The target was a GxxExxY protein from unclassified Gemmatimonadota, possibly a single domain of it.

Target sequence: MSVPILAIDAERAIALADERAPATRLVHEHVTGRILAAFFAVHRELGHGFADAVYLRAIVLELASRGVQAEQDVPLGVFYKGRKVGTYAADLLVEGKVVLSIRTGPELNEGDRLRLLNCMRCSQAEVGMLLHFGPKPDFRRFLGRVVVEQGASDAGGRGARRDAHD

Starting nanobody, numbered sequentially along the chain: QVQLVESGGGSVQAGGSLRLSCAASGSGFIIDIMGWYRQAPGKQRELVAAIFSDGYTEYADFVKGRFTISRDNAKNTVYLQMNSLKPEDTAVYYCKALASDLLNDGKNYDYWGQGTQVTVSS

This is the structural model for those sequences.
Amino acid sequence: MSVPILAIDAERAIALADERAPATRLVHEHVTGRILAAFFAVHRELGHGFADAVYLRAIVLELASRGVQAEQDVPLGVFYKGRKVGTYAADLLVEGKVVLSIRTGPELNEGDRLRLLNCMRCSQAEVGMLLHFGPKPDFRRFLGRVVVEQGASDAGGRGARRDAHD
Amino acid sequence: QVQLVESGGGSVQAGGSLRLSCAASGSGFIIDIMGWYRQAPGKQRELVAAIFSDGYTEYADFVKGRFTISRDNAKNTVYLQMNSLKPEDTAVYYCKALASDLLNDGKNYDYWGQGTQVTVSS
């Protein structure tokens, strides 16, 4: 049984940004530190330039050596009125709570970001991370709660809404 | 913006101990990695210790078990306990945070404290 995915429109996302921003904090959520350590270790060893699949396999091995299990190519359904209307695939799902996208090439693009955000909504992951194996290692970190609140404005259209606030 | 305020530096005799503190403040960020770097005169800034958001830690080889990084999430503060100090540990110690902006596309940025002097006498 999948939870319906709802989009947050641009006006709601702006209103939430106008509310008190969350305090900056030294916060741990799940195994993200070991994920980043594994990411940097793989980039240090392999550099950039290989296909996505190489880095995906390498980071799974590195995570396993650090005691972290990850599922690869996880299908995530999108449901409307109880019927599946679409599927996203997470590159990695770590301990059921963290969605990872592995990307290569010279820079990240908007489509990569939006796909990760959609995977987070579909999985109700608490954290999402975009891992860029470019010439320099780089990443993006998203919280599940914030992603839900920004979904409609970032997607530029309709999506699932997790909050029936209106 | 993240602001970092270090404290706890000072002068000590060789073999002594100091505890550095770095308090983080601001809004709209998650701190992914926080750590300590040091810079002696005429030398490049170098990593001393880092603590990741999940509590995972890394240390430079020269630490050799003498320093311990830790955190207090309730106070949003990271500590560096420095024991068995040597004259070669004399440097300005900087707190660094790698932080993700919750409202700016998840981008991460480096933030630095102003530094605190540690002086170890023979």

All structures and outcomes described here were predicted by computation, and none was measured in an experiment.

## Candidate 1: I31A

The binder's I31, in CDR1, lay against target T24, R25 and L26, and its backbone hydrogen-bonded to that of R25. In comparison to the starting design, the binder carrying I31A showed a large loss of predicted affinity. The variant could not be placed reliably on the target. Alanine can still make backbone hydrogen bonds, so the likely cost was the missing hydrophobic bulk against this target loop. The starting sequence remained the working design.

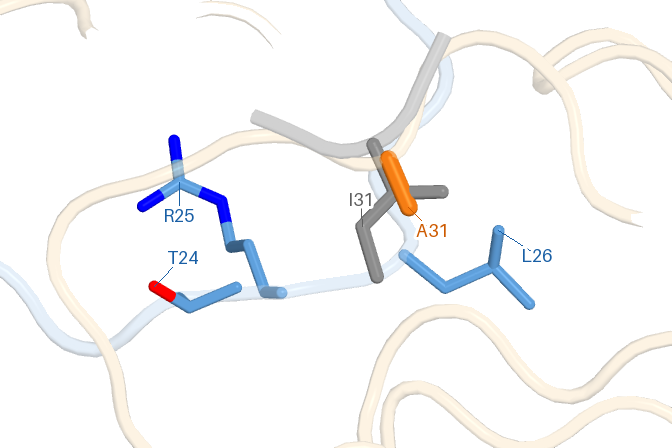
I31A laid onto the earlier design's pose beside target T24, R25 and L26, with the old side chain gray, the new one orange and target residues blue. Only one of the repeated predictions is pictured each time, with dashes for its possible hydrogen bonds; a bond that most other predictions lack is treated as absent in the text.

## Candidate 2: G106E/N108M

Both substitutions fell in CDR3, where G106 paired backbone to backbone with target R141, and N108 hydrogen-bonded to target D138 and the backbone of F139 while resting against F139. The G106E/N108M variant was predicted to bind far less avidly than the working design and was dropped. No dependable binding mode emerged. Glutamate may have crowded the approach to the target strand, and methionine cannot reproduce asparagine's side-chain hydrogen bonds, but the two effects could not be separated.

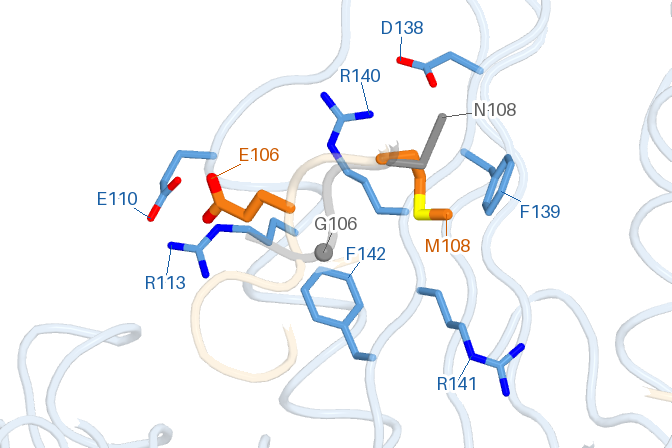
G106E/N108M laid onto the earlier design's pose, with target residues including R113, D138, F139 and R141.

## Candidate 3: F52Y/L102F

F52, in CDR2, sat against G33, L36 and A37 on a target helix, while L102, in CDR3, touched target L143. Against the target, F52Y/L102F made for a far better binder in the predictions, and it became the working design.

The binder settled into a shifted position. Y52 kept target L36 and A37, and F102 reached target I14 and A17 as well as L143. Binder S53 gained contact with target E29, and binder E58 formed a salt bridge with target R44. Hydrogen bonds from binder D54 to the target R34 backbone and from binder Y56 to target R66 disappeared. Broader hydrophobic contact may have helped, although neither substitution could be credited alone.

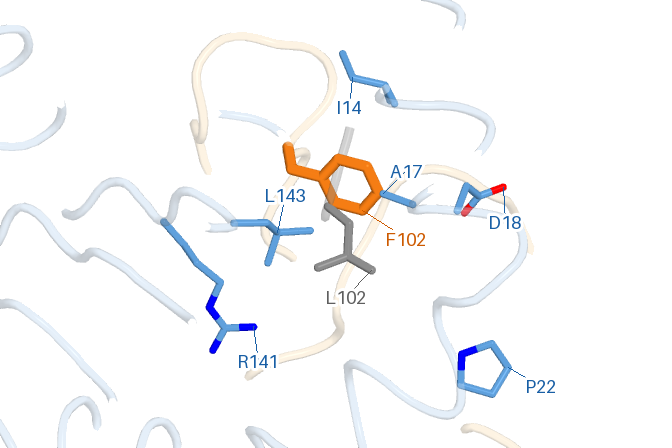
The L102F substitution, with target residues including I14, A17 and L143.

## Candidate 4: D54S

In the working design, D54 of CDR2 nestled against target H30, G33 and R34 and formed a salt bridge with R34. Introduced into the binder, D54S gave a predicted affinity that was severely compromised, so aspartate stayed. The modelled complex was too uncertain to read. Serine is small and polar but uncharged, which suggested that pairing with the arginine was an important part of this residue's job.

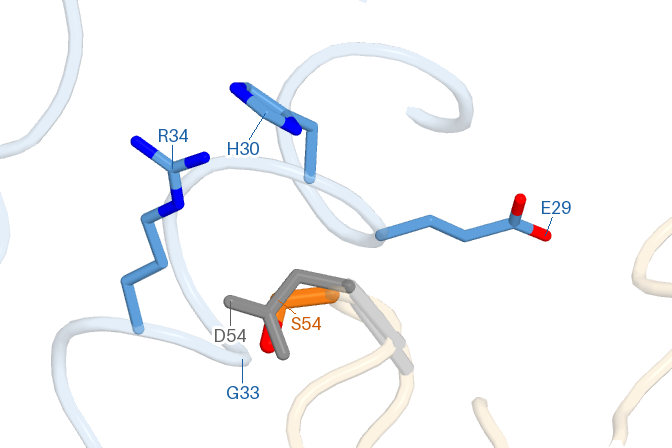
D54S near target E29, H30, G33 and R34.

## Candidate 5: I30Q/D54E

This candidate changed CDR1's I30, which leaned on target R141, together with D54, the salt-bridge partner of target R34. Compared with the working design, the binder carrying I30Q/D54E showed a steep fall in predicted affinity and was set aside. It had no trustworthy placement on the target. Glutamine made a hydrophobic position polar, and glutamate lengthened the acidic side chain. Either could have been responsible.

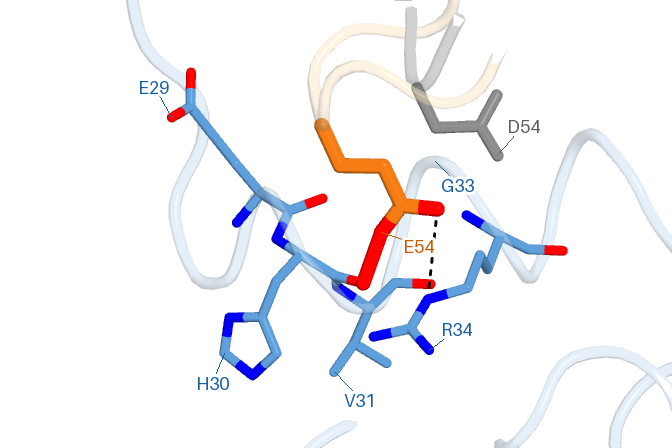
The D54E substitution, with target E29, H30, V31, G33 and R34.

## Candidate 6: D54S/S100D

Here the substitution of D54, beside target R34, was paired with one at CDR3's S100, which touched target R141. The D54S/S100D variant was expected to bind much less avidly than the working design and was not kept. Again the binding mode was unresolved. An aspartate near R141 might look attractive, but it did not rescue D54S. Because D54S was so damaging alone, little could be learned about S100D itself.

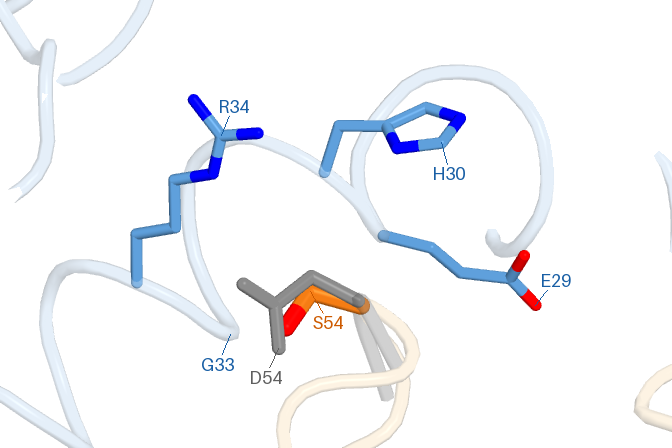
D54S laid onto the earlier design's pose, beside target E29, H30, G33 and R34.

## Candidate 7: D54E

D54E on its own kept the negative charge facing target R34 and added a methylene to the side chain lying against target H30, G33 and R34. The predictions made it a much worse binder, and the working design stood.

E54 retained the salt bridge and the contacts with H30 and G33, but no longer lay snugly against R34. Binder S53 and N73 lost interactions with target E29, and binder S100 left target R141, while binder I30 gained target L26. Taken with D54S, this suggested that the site needed both the charge and the short reach of aspartate.

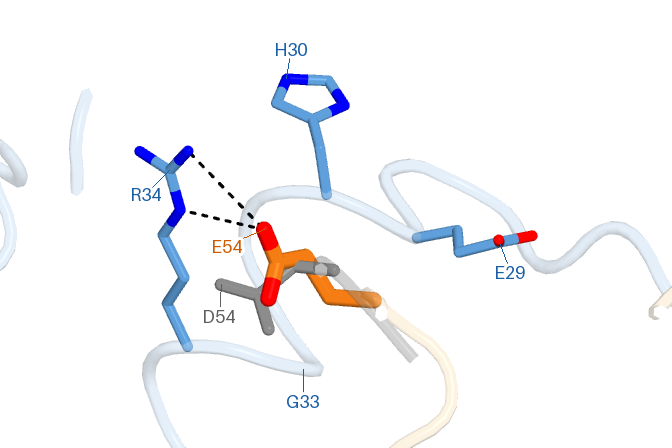
D54E among target E29, H30, G33 and R34.

## Candidate 8: S27P

S27, in CDR1, only grazed target D18. Introduced into the binder, S27P gave a computed affinity that was compromised, and it was not carried forward. P27 made no lasting contact with the target. In CDR3, F102 picked up target V146, while D105 lost its salt bridge to target R113. Proline restricts the backbone and lacks an amide hydrogen, so it may have disfavored a useful CDR1 shape.

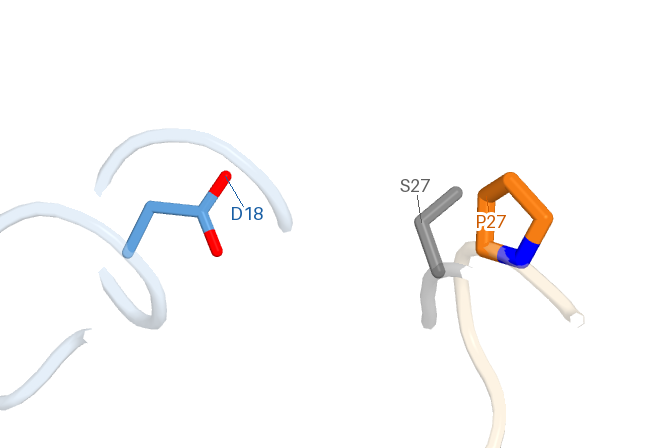
S27P with target D18.

## Candidate 9: F29D

F29, also in CDR1, had no persistent contact with the target in the working design. In comparison, the binder carrying F29D showed a large loss of modelled affinity, and phenylalanine was retained. No credible complex was obtained, and direct contacts did not explain the result. An aromatic residue here often supports a nanobody's CDR1 from within, a role that a charged side chain would fill poorly.

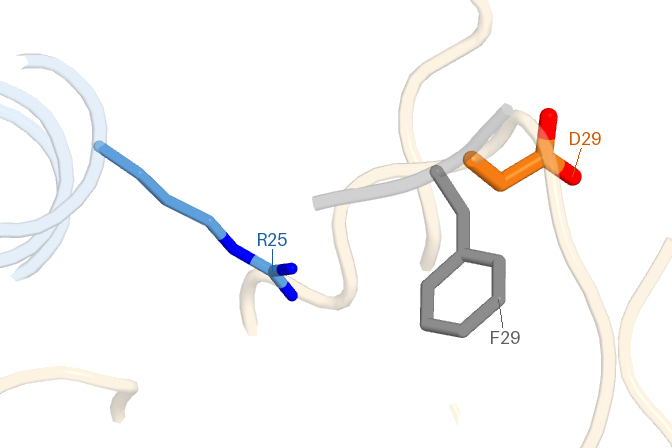
F29D with target R25.

## Candidate 10: F102W

The binder's F102 covered the hydrophobic patch formed by target I14, A17 and L143. The F102W variant was predicted to bind far less avidly than the working design and was discarded. W102 kept A17 and L143 but lost I14. Binder N73, in the framework, lost its hold on target E29, while binder Y56 gained contact with target R66. The larger ring system probably fitted the patch poorly and disturbed the seating of the binder.

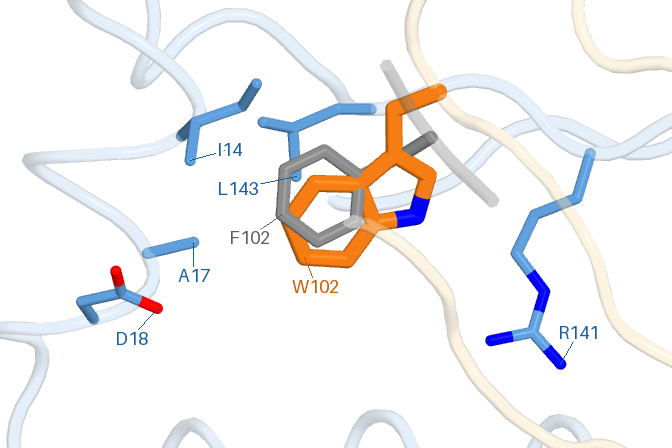
F102W with target I14, A17, D18, R141 and L143.

## Candidate 11: G106F

G106F placed an aromatic side chain where the CDR3 backbone hydrogen-bonded to that of target R141. Against the target, it made for a far worse predicted binder, so glycine stayed. The variant found no well-defined position. Both candidates that replaced this glycine had now fared badly, suggesting that the pairing needed either the lack of a side chain or a backbone conformation that glycine adopts easily.

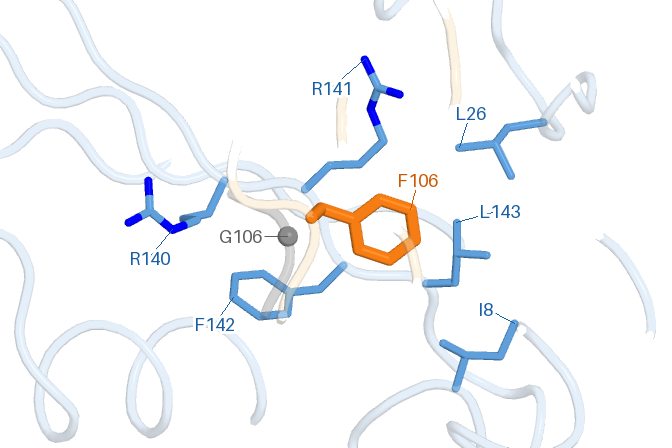
G106F with target residues including R140, R141, F142 and L143.

## Candidate 12: E58W

E58, in CDR2, had formed a salt bridge with target R44 since candidate 3. Introduced into the binder, E58W gave a predicted affinity that was greatly reduced, and the working design was unchanged. The prediction offered no reliable arrangement of the two proteins. Tryptophan removed the charge and added considerable bulk, and either change might have mattered.

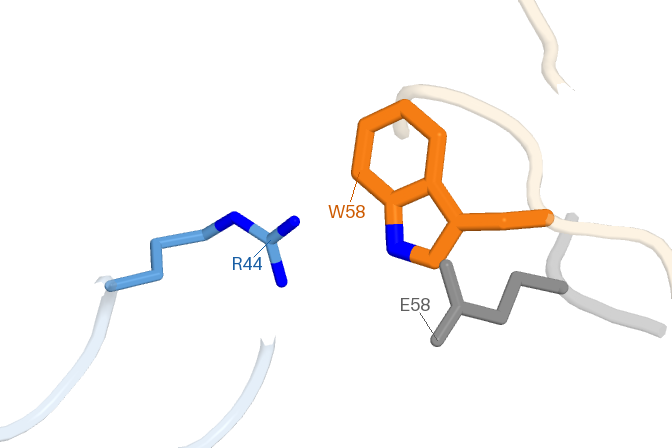
E58W with target R44.

## Candidate 13: F102I

F102I put a smaller, branched side chain in place of the ring that touched target I14, A17 and L143. Compared with the working design, the binder carrying F102I showed a gain in predicted affinity, and it took over as the working design.

I102 kept only L143 from that patch, and the binder repositioned. Binder S53 gained a hydrogen bond to the backbone of target G33. However, binder D105 lost its salt bridge with target R113, and binder K107 came near the like-charged target R140. These contacts alone did not explain the gain. With isoleucine ahead of phenylalanine and tryptophan well behind, a compact hydrophobic residue may have let the rest of the interface settle better.

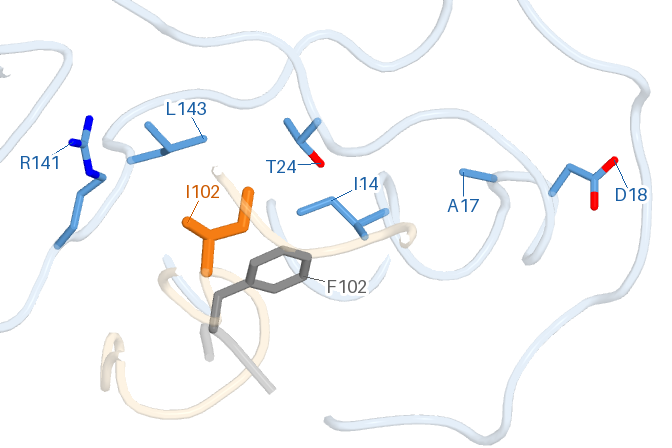
F102I with target residues including I14, A17, T24 and L143.

## Candidate 14: L103Q

The neighboring CDR3 residue, L103, rested against target I14. The L103Q variant was expected to bind less avidly than the working design, so leucine was kept. Q103 had no stable target contact, the binder moved, and binder S53 lost its hydrogen bond to target G33. A polar amide was probably a poor replacement for leucine against a hydrophobic surface.

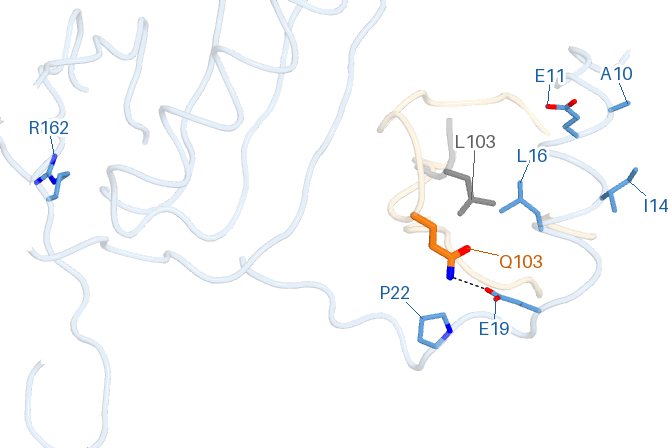
L103Q with target residues including A10, E11, I14 and L16.

## Candidate 15: S27A

By this point, the binder's S27 lightly brushed target I14 and P22. Against the target, S27A made for a better predicted binder, and it became the working design.

A27 sat against target I14 and A15 and made backbone hydrogen bonds with target A21 and P22. Its neighbor G26 paired with the backbone of target E19 and A21, while binder L103 moved from target I14 to R12. A methyl group probably suited this nonpolar spot better than a hydroxyl. Unlike proline, alanine also left the backbone amide free to donate a hydrogen bond.

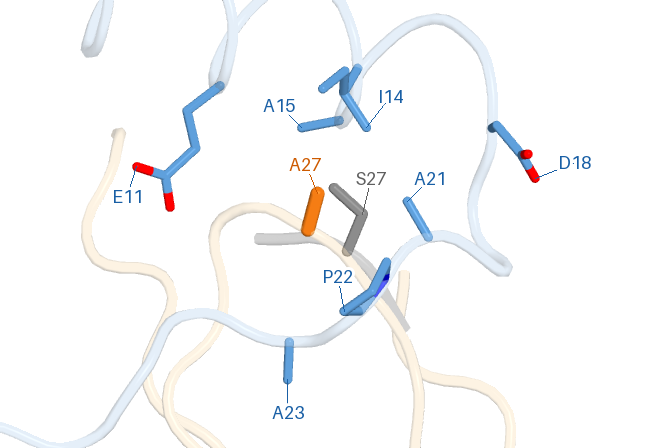
S27A with target residues including I14, A15, A21 and P22.

## Candidate 16: G26W/S53D

G26 of CDR1 made the backbone bonds to target E19 and A21, while S53 of CDR2 touched target L26 and E29 and hydrogen-bonded to the backbone of E29 and G33. Introduced into the binder, G26W/S53D gave a predicted affinity that was compromised, and the pair was not adopted.

The binder shifted, and W26 lay against target R25 and L26. D53 hydrogen-bonded to target H28, T32 and G33 and formed a salt bridge with target R141. However, the earlier G26 bonds were gone, and binder G28, F29 and I30 all lost their interactions with target T24. Losing this CDR1 arrangement may have outweighed the new contacts, though neither substitution was tried alone.

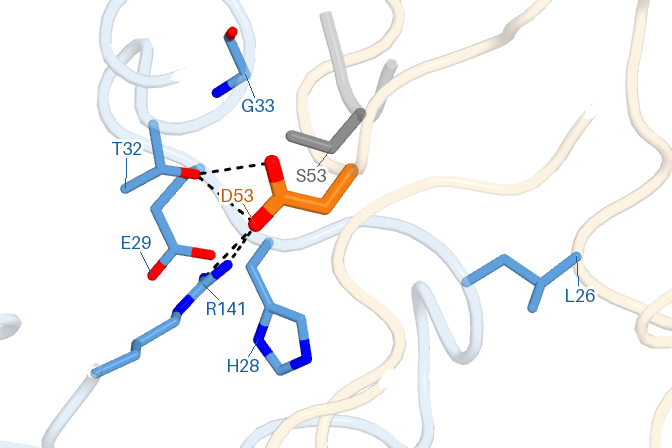
The S53D substitution, with target L26, H28, E29, T32, G33 and R141.

## What this target wants from a binder

The best design overall was candidate 15, which carried S27A/F52Y/L102I relative to the start. It was predicted to bind far better than the starting nanobody, with a confidently modelled interface.

Final sequence: QVQLVESGGGSVQAGGSLRLSCAASGAGFIIDIMGWYRQAPGKQRELVAAIYSDGYTEYADFVKGRFTISRDNAKNTVYLQMNSLKPEDTAVYYCKALASDILNDGKNYDYWGQGTQVTVSS

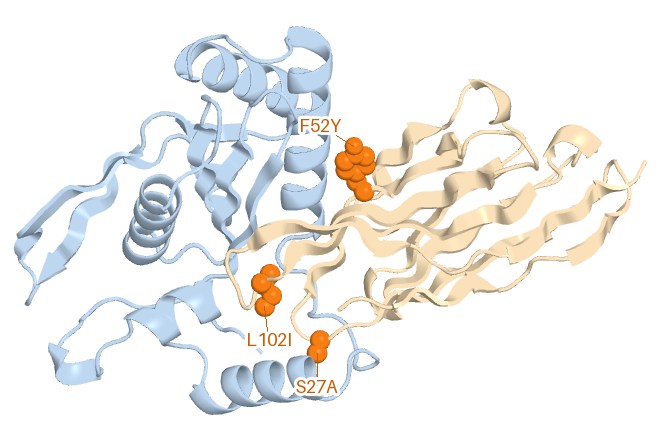
The whole final complex, with the target pale blue, the binder pale orange and the side chains that differ from the start as orange spheres.

In CDR1, the predictions favored a backbone running closely along target residues 19 to 24, with glycine at binder position 26 and alanine at 27. They also favored keeping the hydrophobic F29 and I31. Binder I30 and D32 met target R141 in the final model, D32 through a salt bridge, though neither was varied alone.

In CDR2, the clearest preference was for aspartate at 54, opposite target R34, where neither serine nor glutamate would do. Binder Y52 lay against target L36, A37 and F40, but its own contribution was never isolated. Glutamate was preferred to tryptophan at 58, although its salt bridge was not among the final contacts.

In CDR3, the predictions favored a compact hydrophobic residue at 102 against target L143, leucine at 103 and glycine at 106. Binder G106 and N108 held the loop against the target strand from D138 to R141.

Overall, the predictions argued against proline at 27, tryptophan at 58 or 102, bulk on the glycines that paired with the target backbone, and polar replacements for the hydrophobic residues tested. They favored close fit over larger side chains or extra contacts.